Mutations in a minibinder against 4-carboxymuconolactone decarboxylase

The target is 4-carboxymuconolactone decarboxylase from the Terrabacteria group.

Target sequence: MSETTQQSPVRKMLGDFAPKLVSLTDDVLFADVWERADLAPRDRSLITIAALVAGGNSEQLPFHLNLGKQNGLTQAEIVEAITHLAFYTGWPQAMSAVMVAKQTFEG

Starting binder sequence: GPLSPDNQEVLDLFLAAEAEFKRFMRETGDAEAFGRELMRESSLGYYYMSPNEKRAFVAMVDYVVDYRRGLSAAEAEALVERRLQ

Predicted starting complex, target first:
């Protein structure tokens, strides 16, 4: 509050290298889109997790699993969502995702 | 017995983050806002954290979630510490 939070980690790391992508991430994606009331943060996390599972994006998944928990998803709900997605996205993607979830939640 | 060096580092990192949480709560009283800021600050940086920093980050997420669900800060901290034994 009195200490500024003007510089996110993404801005510190990539701000000189990819300044437009960083500004879009901070100012549009998180500060605007994620804050819009038409879809609750919990639901936004669920569809984001689904998209990452379907695309096989194991690199981005751990962050979004934790954001999902912050936004009200339980471990049980996330595992159930991945289980459901196995029938719509593909078994390899679902197995990779559940293994990432296990590692993320159990350490 | 004493924590392993890795688990001691995770605990130290977690306790530093908890101090920031407590400061934020004294100023705002808004644990949900802290959680949003924690996640925003870590949106890309998570992937460049060391393994122990990632473990501390996850512990801090769990701590904030537990607090928001009604546990005291002491109870939420104890759950983190128990996991590190």
């Amino acid at each position: 509050m009195s200490e500024t939070t003007q510089q996110s980690p993404v801005r510190k790391m990539l701000g000189d290298f990819a300044p437009k992508l960083v500004s879009l991430t901070d100012d549009v994606l998180f500060a605007d889109v994620w804050e819009r009331a038409d879809l609750a943060p919990r639901d936004r996390s669920l569809i984001t997790i689904a998209a990452l599972v379907a695309g096989g994006n194991s690199e981005q998944l751990p962050f979004h699993l934790n954001l999902g928990k912050q936004n009200g998803l339980t471990q049980a709900e996330i595992v159930e969502a991945i289980t459901h997605l196995a029938f719509y996205t593909g078994w390899p993607q679902a197995m990779s995702a559940v293994m990432v979830a296990k590692q993320t939640f159990e350490g | 017995g004493p924590l392993s060096p890795d688990n001691q580092e995770v605990l130290d990192l977690f306790l530093a983050a908890e101090a920031e949480f407590k400061r934020f709560m004294r100023e705002t009283g808004d644990a949900e806002a802290f959680g949003r800021e924690l996640m925003r600050e870590s949106s890309l940086g998570y992937y460049y954290m060391s393994p122990n920093e990632k473990r501390a980050f996850v512990a801090m997420v769990d701590y904030v979630v537990d607090y928001r669900r009604g546990l005291s800060a002491a109870e939420a901290e104890a759950l983190v510490e128990r996991r590190l034994q």

All structures and binding effects described here are computed, not measured.

The starting binder is our reference, and a variant replaces it only by ranking higher. We begin with G35N, at a glycine in binder helix 2 that grazes target Q70. The variant is predicted to bind less avidly than the reference. It has no reliable bound structure, so we can only infer that this spot has little room for a side chain.

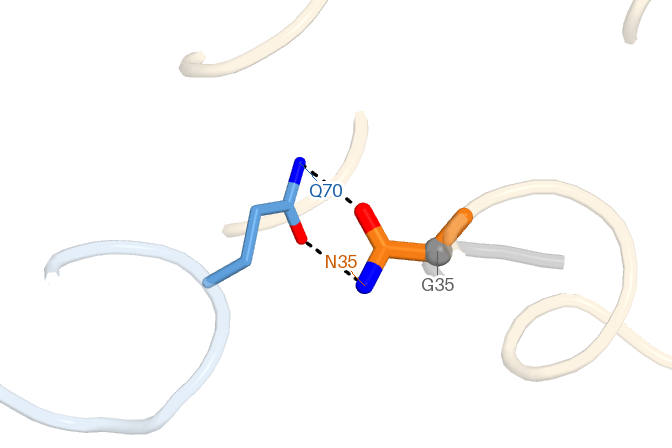
G35N beside target Q70, with the old residue in gray, the new one in orange and the target's in blue. Dashes in these pictures mark polar contacts in a single prediction; some don't hold up in repeat predictions, and the text doesn't count them.

V65M changes a valine in binder helix 3 that rests against target Q70. With this mutation, the complex is expected to be less stable. The methionine's contacts are uncertain, but a long, flexible chain may fit here less well than compact valine.

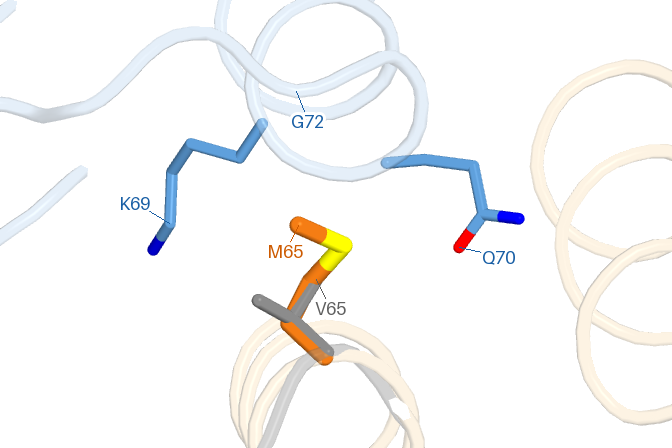
V65M laid onto the reference pose, with target K69, Q70 and G72.

E41I replaces a glutamate in binder helix 2 that has no lasting contact with the target. Modeling suggests that the binder loses affinity. No dependable pose emerges, and the contacts do not explain the loss.

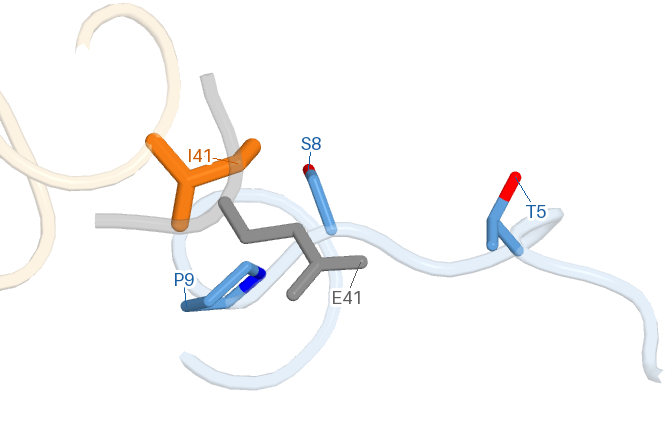
E41I laid onto the reference pose, with target T5, S8 and P9.

E27G removes a side chain in binder helix 1 that just reaches target S2. This variant is expected to bind less avidly than the reference. Its placement is unresolved. Glycine favors a flexible backbone, so a less stable helix may matter more than the marginal contact.

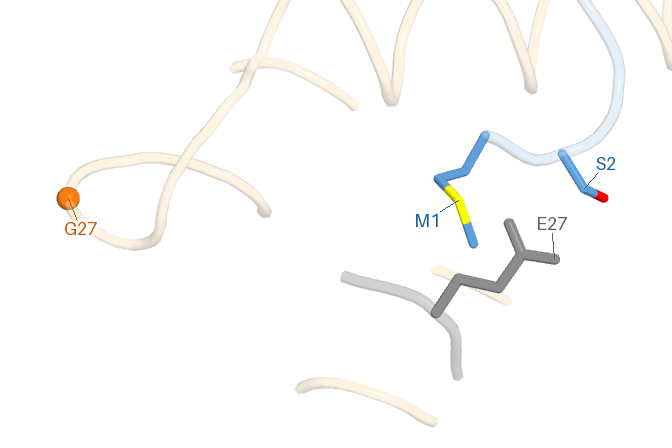
E27G superimposed on the reference pose, with target M1 and S2.

E41V returns to the binder glutamate that lacks a steady partner. With valine here, the predicted complex is less stable. The binding geometry is again uncertain. Valine and isoleucine are both hydrophobic and branched at the beta carbon, and either property might be unfavorable at this helical site.

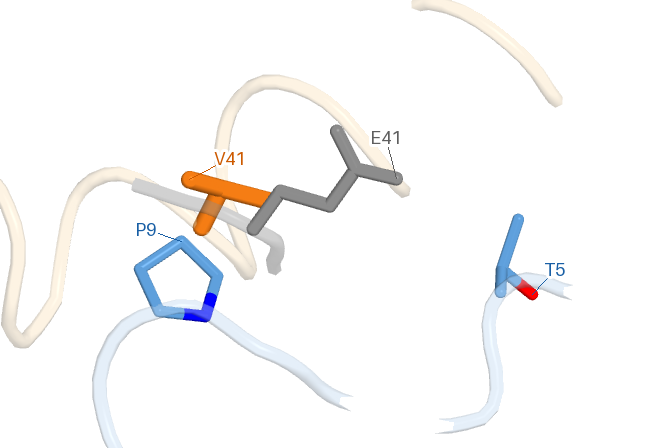
E41V superimposed on the reference pose, with target T5 and P9.

E41S puts serine in place of the same glutamate. Modeling suggests that the binder retains about the same affinity, and the reference stays unchanged. The serine lightly brushes target M1, S8 and P9. The negative charge therefore seems dispensable, at least when a small polar residue takes over.

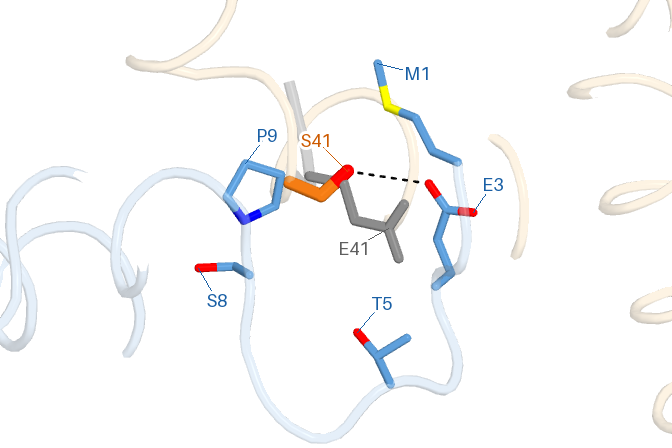
E41S with target M1, E3, T5, S8 and P9.

M39I alters a methionine in binder helix 2 that nestles among target F63, N66, L67 and Q70. The variant is predicted to bind less avidly than the reference. Its new contacts cannot be assigned with confidence. Since isoleucine is also hydrophobic, the loss probably reflects shape.

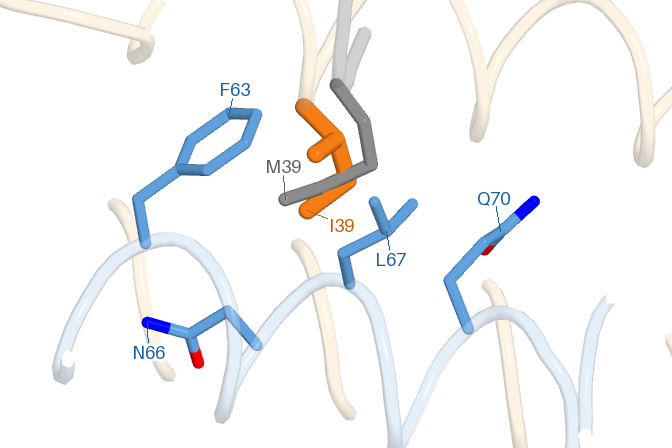
M39I with target F63, N66, L67 and Q70.

M39V offers valine to the same target patch in place of methionine. If the binder acquires it, the complex is expected to be less stable. There is no trustworthy pose, but valine, like isoleucine, branches near the backbone and may lack the necessary reach.

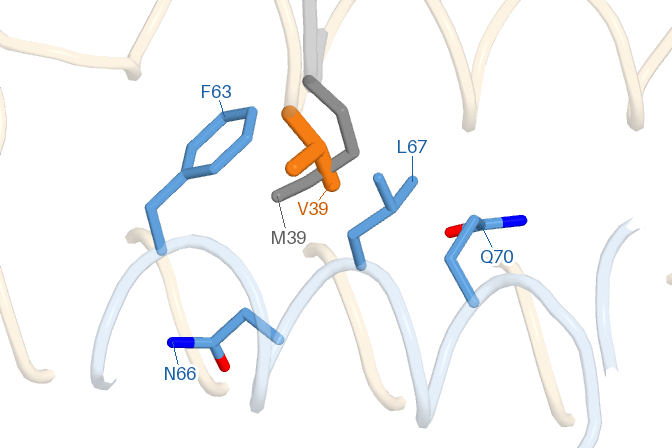
M39V with target F63, N66, L67 and Q70.

R83E reverses the charge of an arginine in binder helix 4 that hydrogen bonds to the backbone of target F105 and E106. In the model, the binder loses affinity. Although its pose is undetermined, chemistry suggests a reason. The end of a target helix exposes carbonyl oxygens here, and arginine can donate hydrogen bonds to them while glutamate cannot.

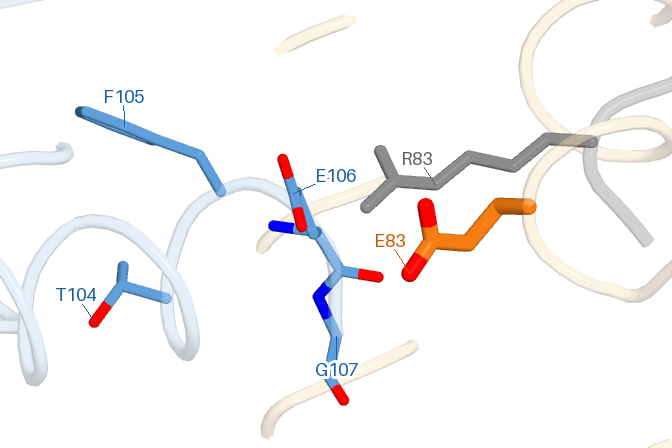
R83E with target T104, F105, E106 and G107.

M39Q exchanges the binder methionine lying against target F63, N66, L67 and Q70 for glutamine. Predicted binding is weaker than that of the reference. No convincing bound arrangement is found. Glutamine has roughly methionine's length but a polar tip, so the substitutions at this position together suggest a need for both reach and hydrophobicity.

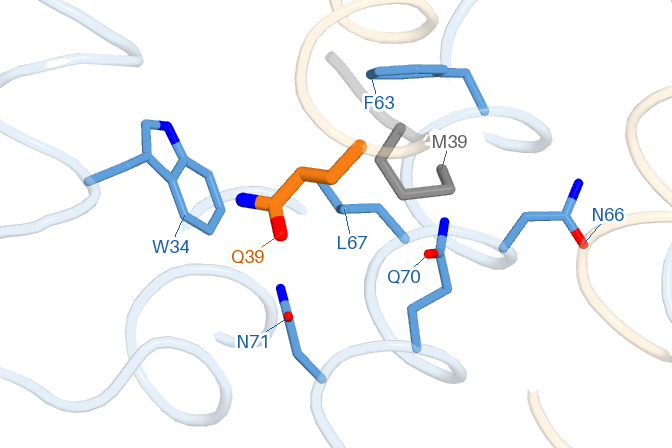
M39Q with target W34, F63, N66, L67, Q70 and N71.

S43Y changes a serine in binder helix 2 that sits against target F30 and F63. With this mutation, the complex is predicted to be more stable. The tyrosine keeps those neighbors and also reaches target T25, while a salt bridge between binder R36 and target E35 disappears. The ring probably fills space beside the phenylalanines well enough to outweigh that loss. This variant becomes the reference, so S43Y is carried forward.

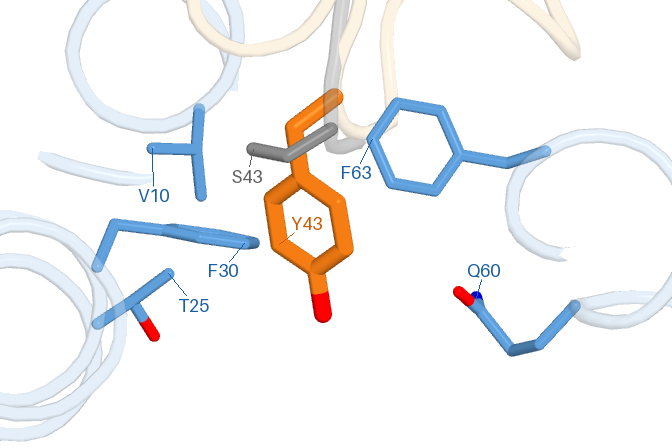
S43Y with target V10, T25, F30, Q60 and F63.

Y48H replaces a tyrosine in binder helix 2 that leans on target M13. Modeling suggests that the binder loses affinity relative to the new reference. The histidine cannot be placed reliably, but its smaller, more polar ring is plausibly a poorer partner for methionine.

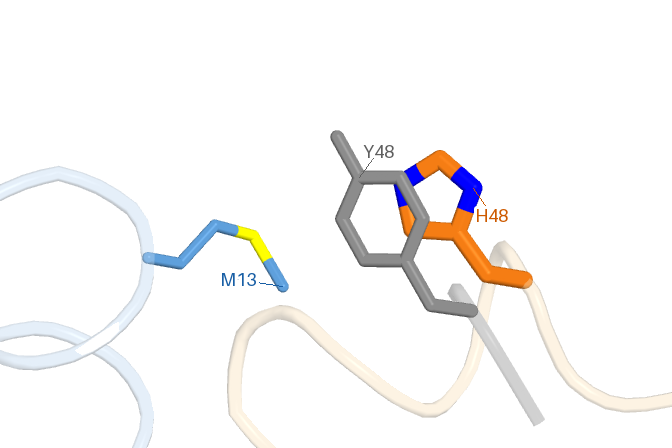
Y48H beside target M13.

E41Y revisits binder E41, which in the current reference skims target Q7, S8 and P9. The variant is predicted to bind far less avidly than the reference. Without a credible pose, the cause remains open. Taken with isoleucine, valine and serine, the result suggests that this site accepts polar side chains more readily than largely hydrophobic ones.

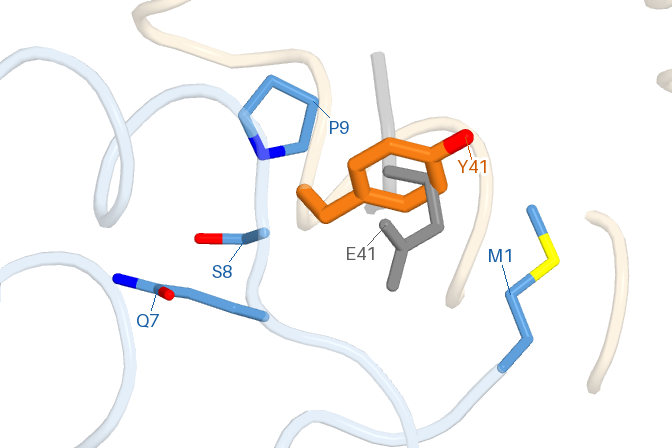
E41Y with target M1, Q7, S8 and P9.

G35A adds a methyl group to the binder glycine in glancing contact with target Q70. The resulting complex is expected to be much less stable. Its geometry is unclear, but with both asparagine and alanine disfavored, the helix may need the close approach that glycine allows.

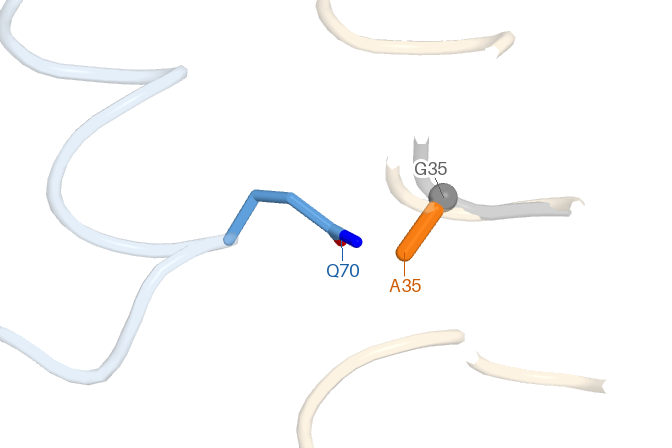
G35A laid onto the reference pose, with target Q70.

V58S replaces a valine in binder helix 3 that only faintly contacts target N66 and T104. Modeling suggests a large gain in affinity. The serine hydrogen bonds to target N66 and to the backbone of target T104. The likely explanation is that its hydroxyl satisfies polar groups that valine could only sit beside. The reference now carries S43Y and V58S.

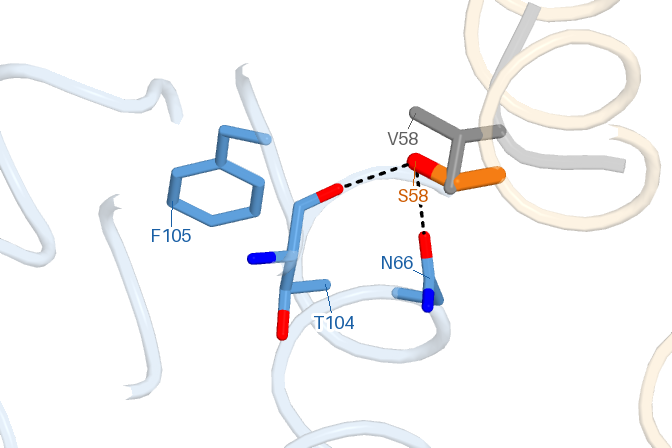
V58S with target N66, T104 and F105.

G45A adds a methyl group to a glycine in binder helix 2 that just meets target V10. With this mutation, the complex is predicted to be much more stable. The alanine packs against target V10. Elsewhere, binder R40 gains a backbone hydrogen bond to target R11, and binder Y48 gains contact with target L14. Alanine probably fills a small gap and may also steady the helix. Notice that the same substitution has the opposite predicted effect at binder position 35, so each glycine must be judged by its surroundings. G45A is kept.

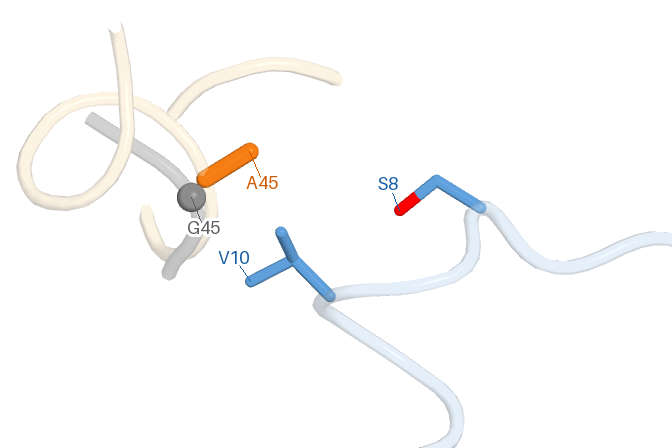
G45A with target S8 and V10.

The best design overall combines S43Y, V58S and G45A. It is predicted to bind far better than the starting binder, and its interface is modeled with confidence.

Final binder sequence: GPLSPDNQEVLDLFLAAEAEFKRFMRETGDAEAFGRELMRESYLAYYYMSPNEKRAFSAMVDYVVDYRRGLSAAEAEALVERRLQ

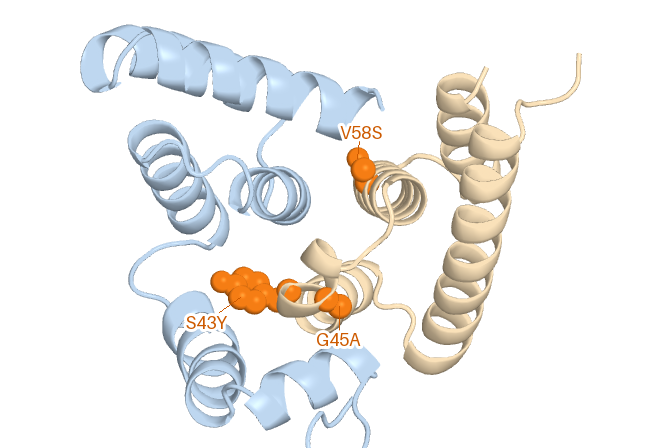
The final complex, with the target in pale blue, the binder in pale orange and the side chains from S43Y, V58S and G45A as orange spheres.

Against this target, the predictions favor a binder whose helix 2 presents well-fitted hydrophobic and aromatic side chains. Position 39 prefers long, unbranched methionine against target F63, L67 and Q70. Position 43 prefers an aromatic ring beside target T25 and F63, position 45 a methyl group on target V10, and position 48 tyrosine against target V10, M13 and L14. Binder L44, Y46 and Y47 extend this surface over target V22, E59, Q60, P62 and F63, although no variant tests them.

Along binder helices 3 and 4, the predictions mostly favor polar partners: a small hydroxyl at position 58 for target N66 and T104, and arginine at 83 for the backbone at the target's C terminus. Compact valine suits position 65, which lies against target K69 in the final design. Binder D62 forms a salt bridge with that lysine and binder R68 hydrogen bonds to target Q70, both untested by mutation.

The predictions argue against adding a side chain at binder position 35, placing beta-branched or polar residues at 39, or putting largely hydrophobic ones at 41. They also disfavor glycine at 27, histidine at 48, methionine at 65 and charge reversal at 83.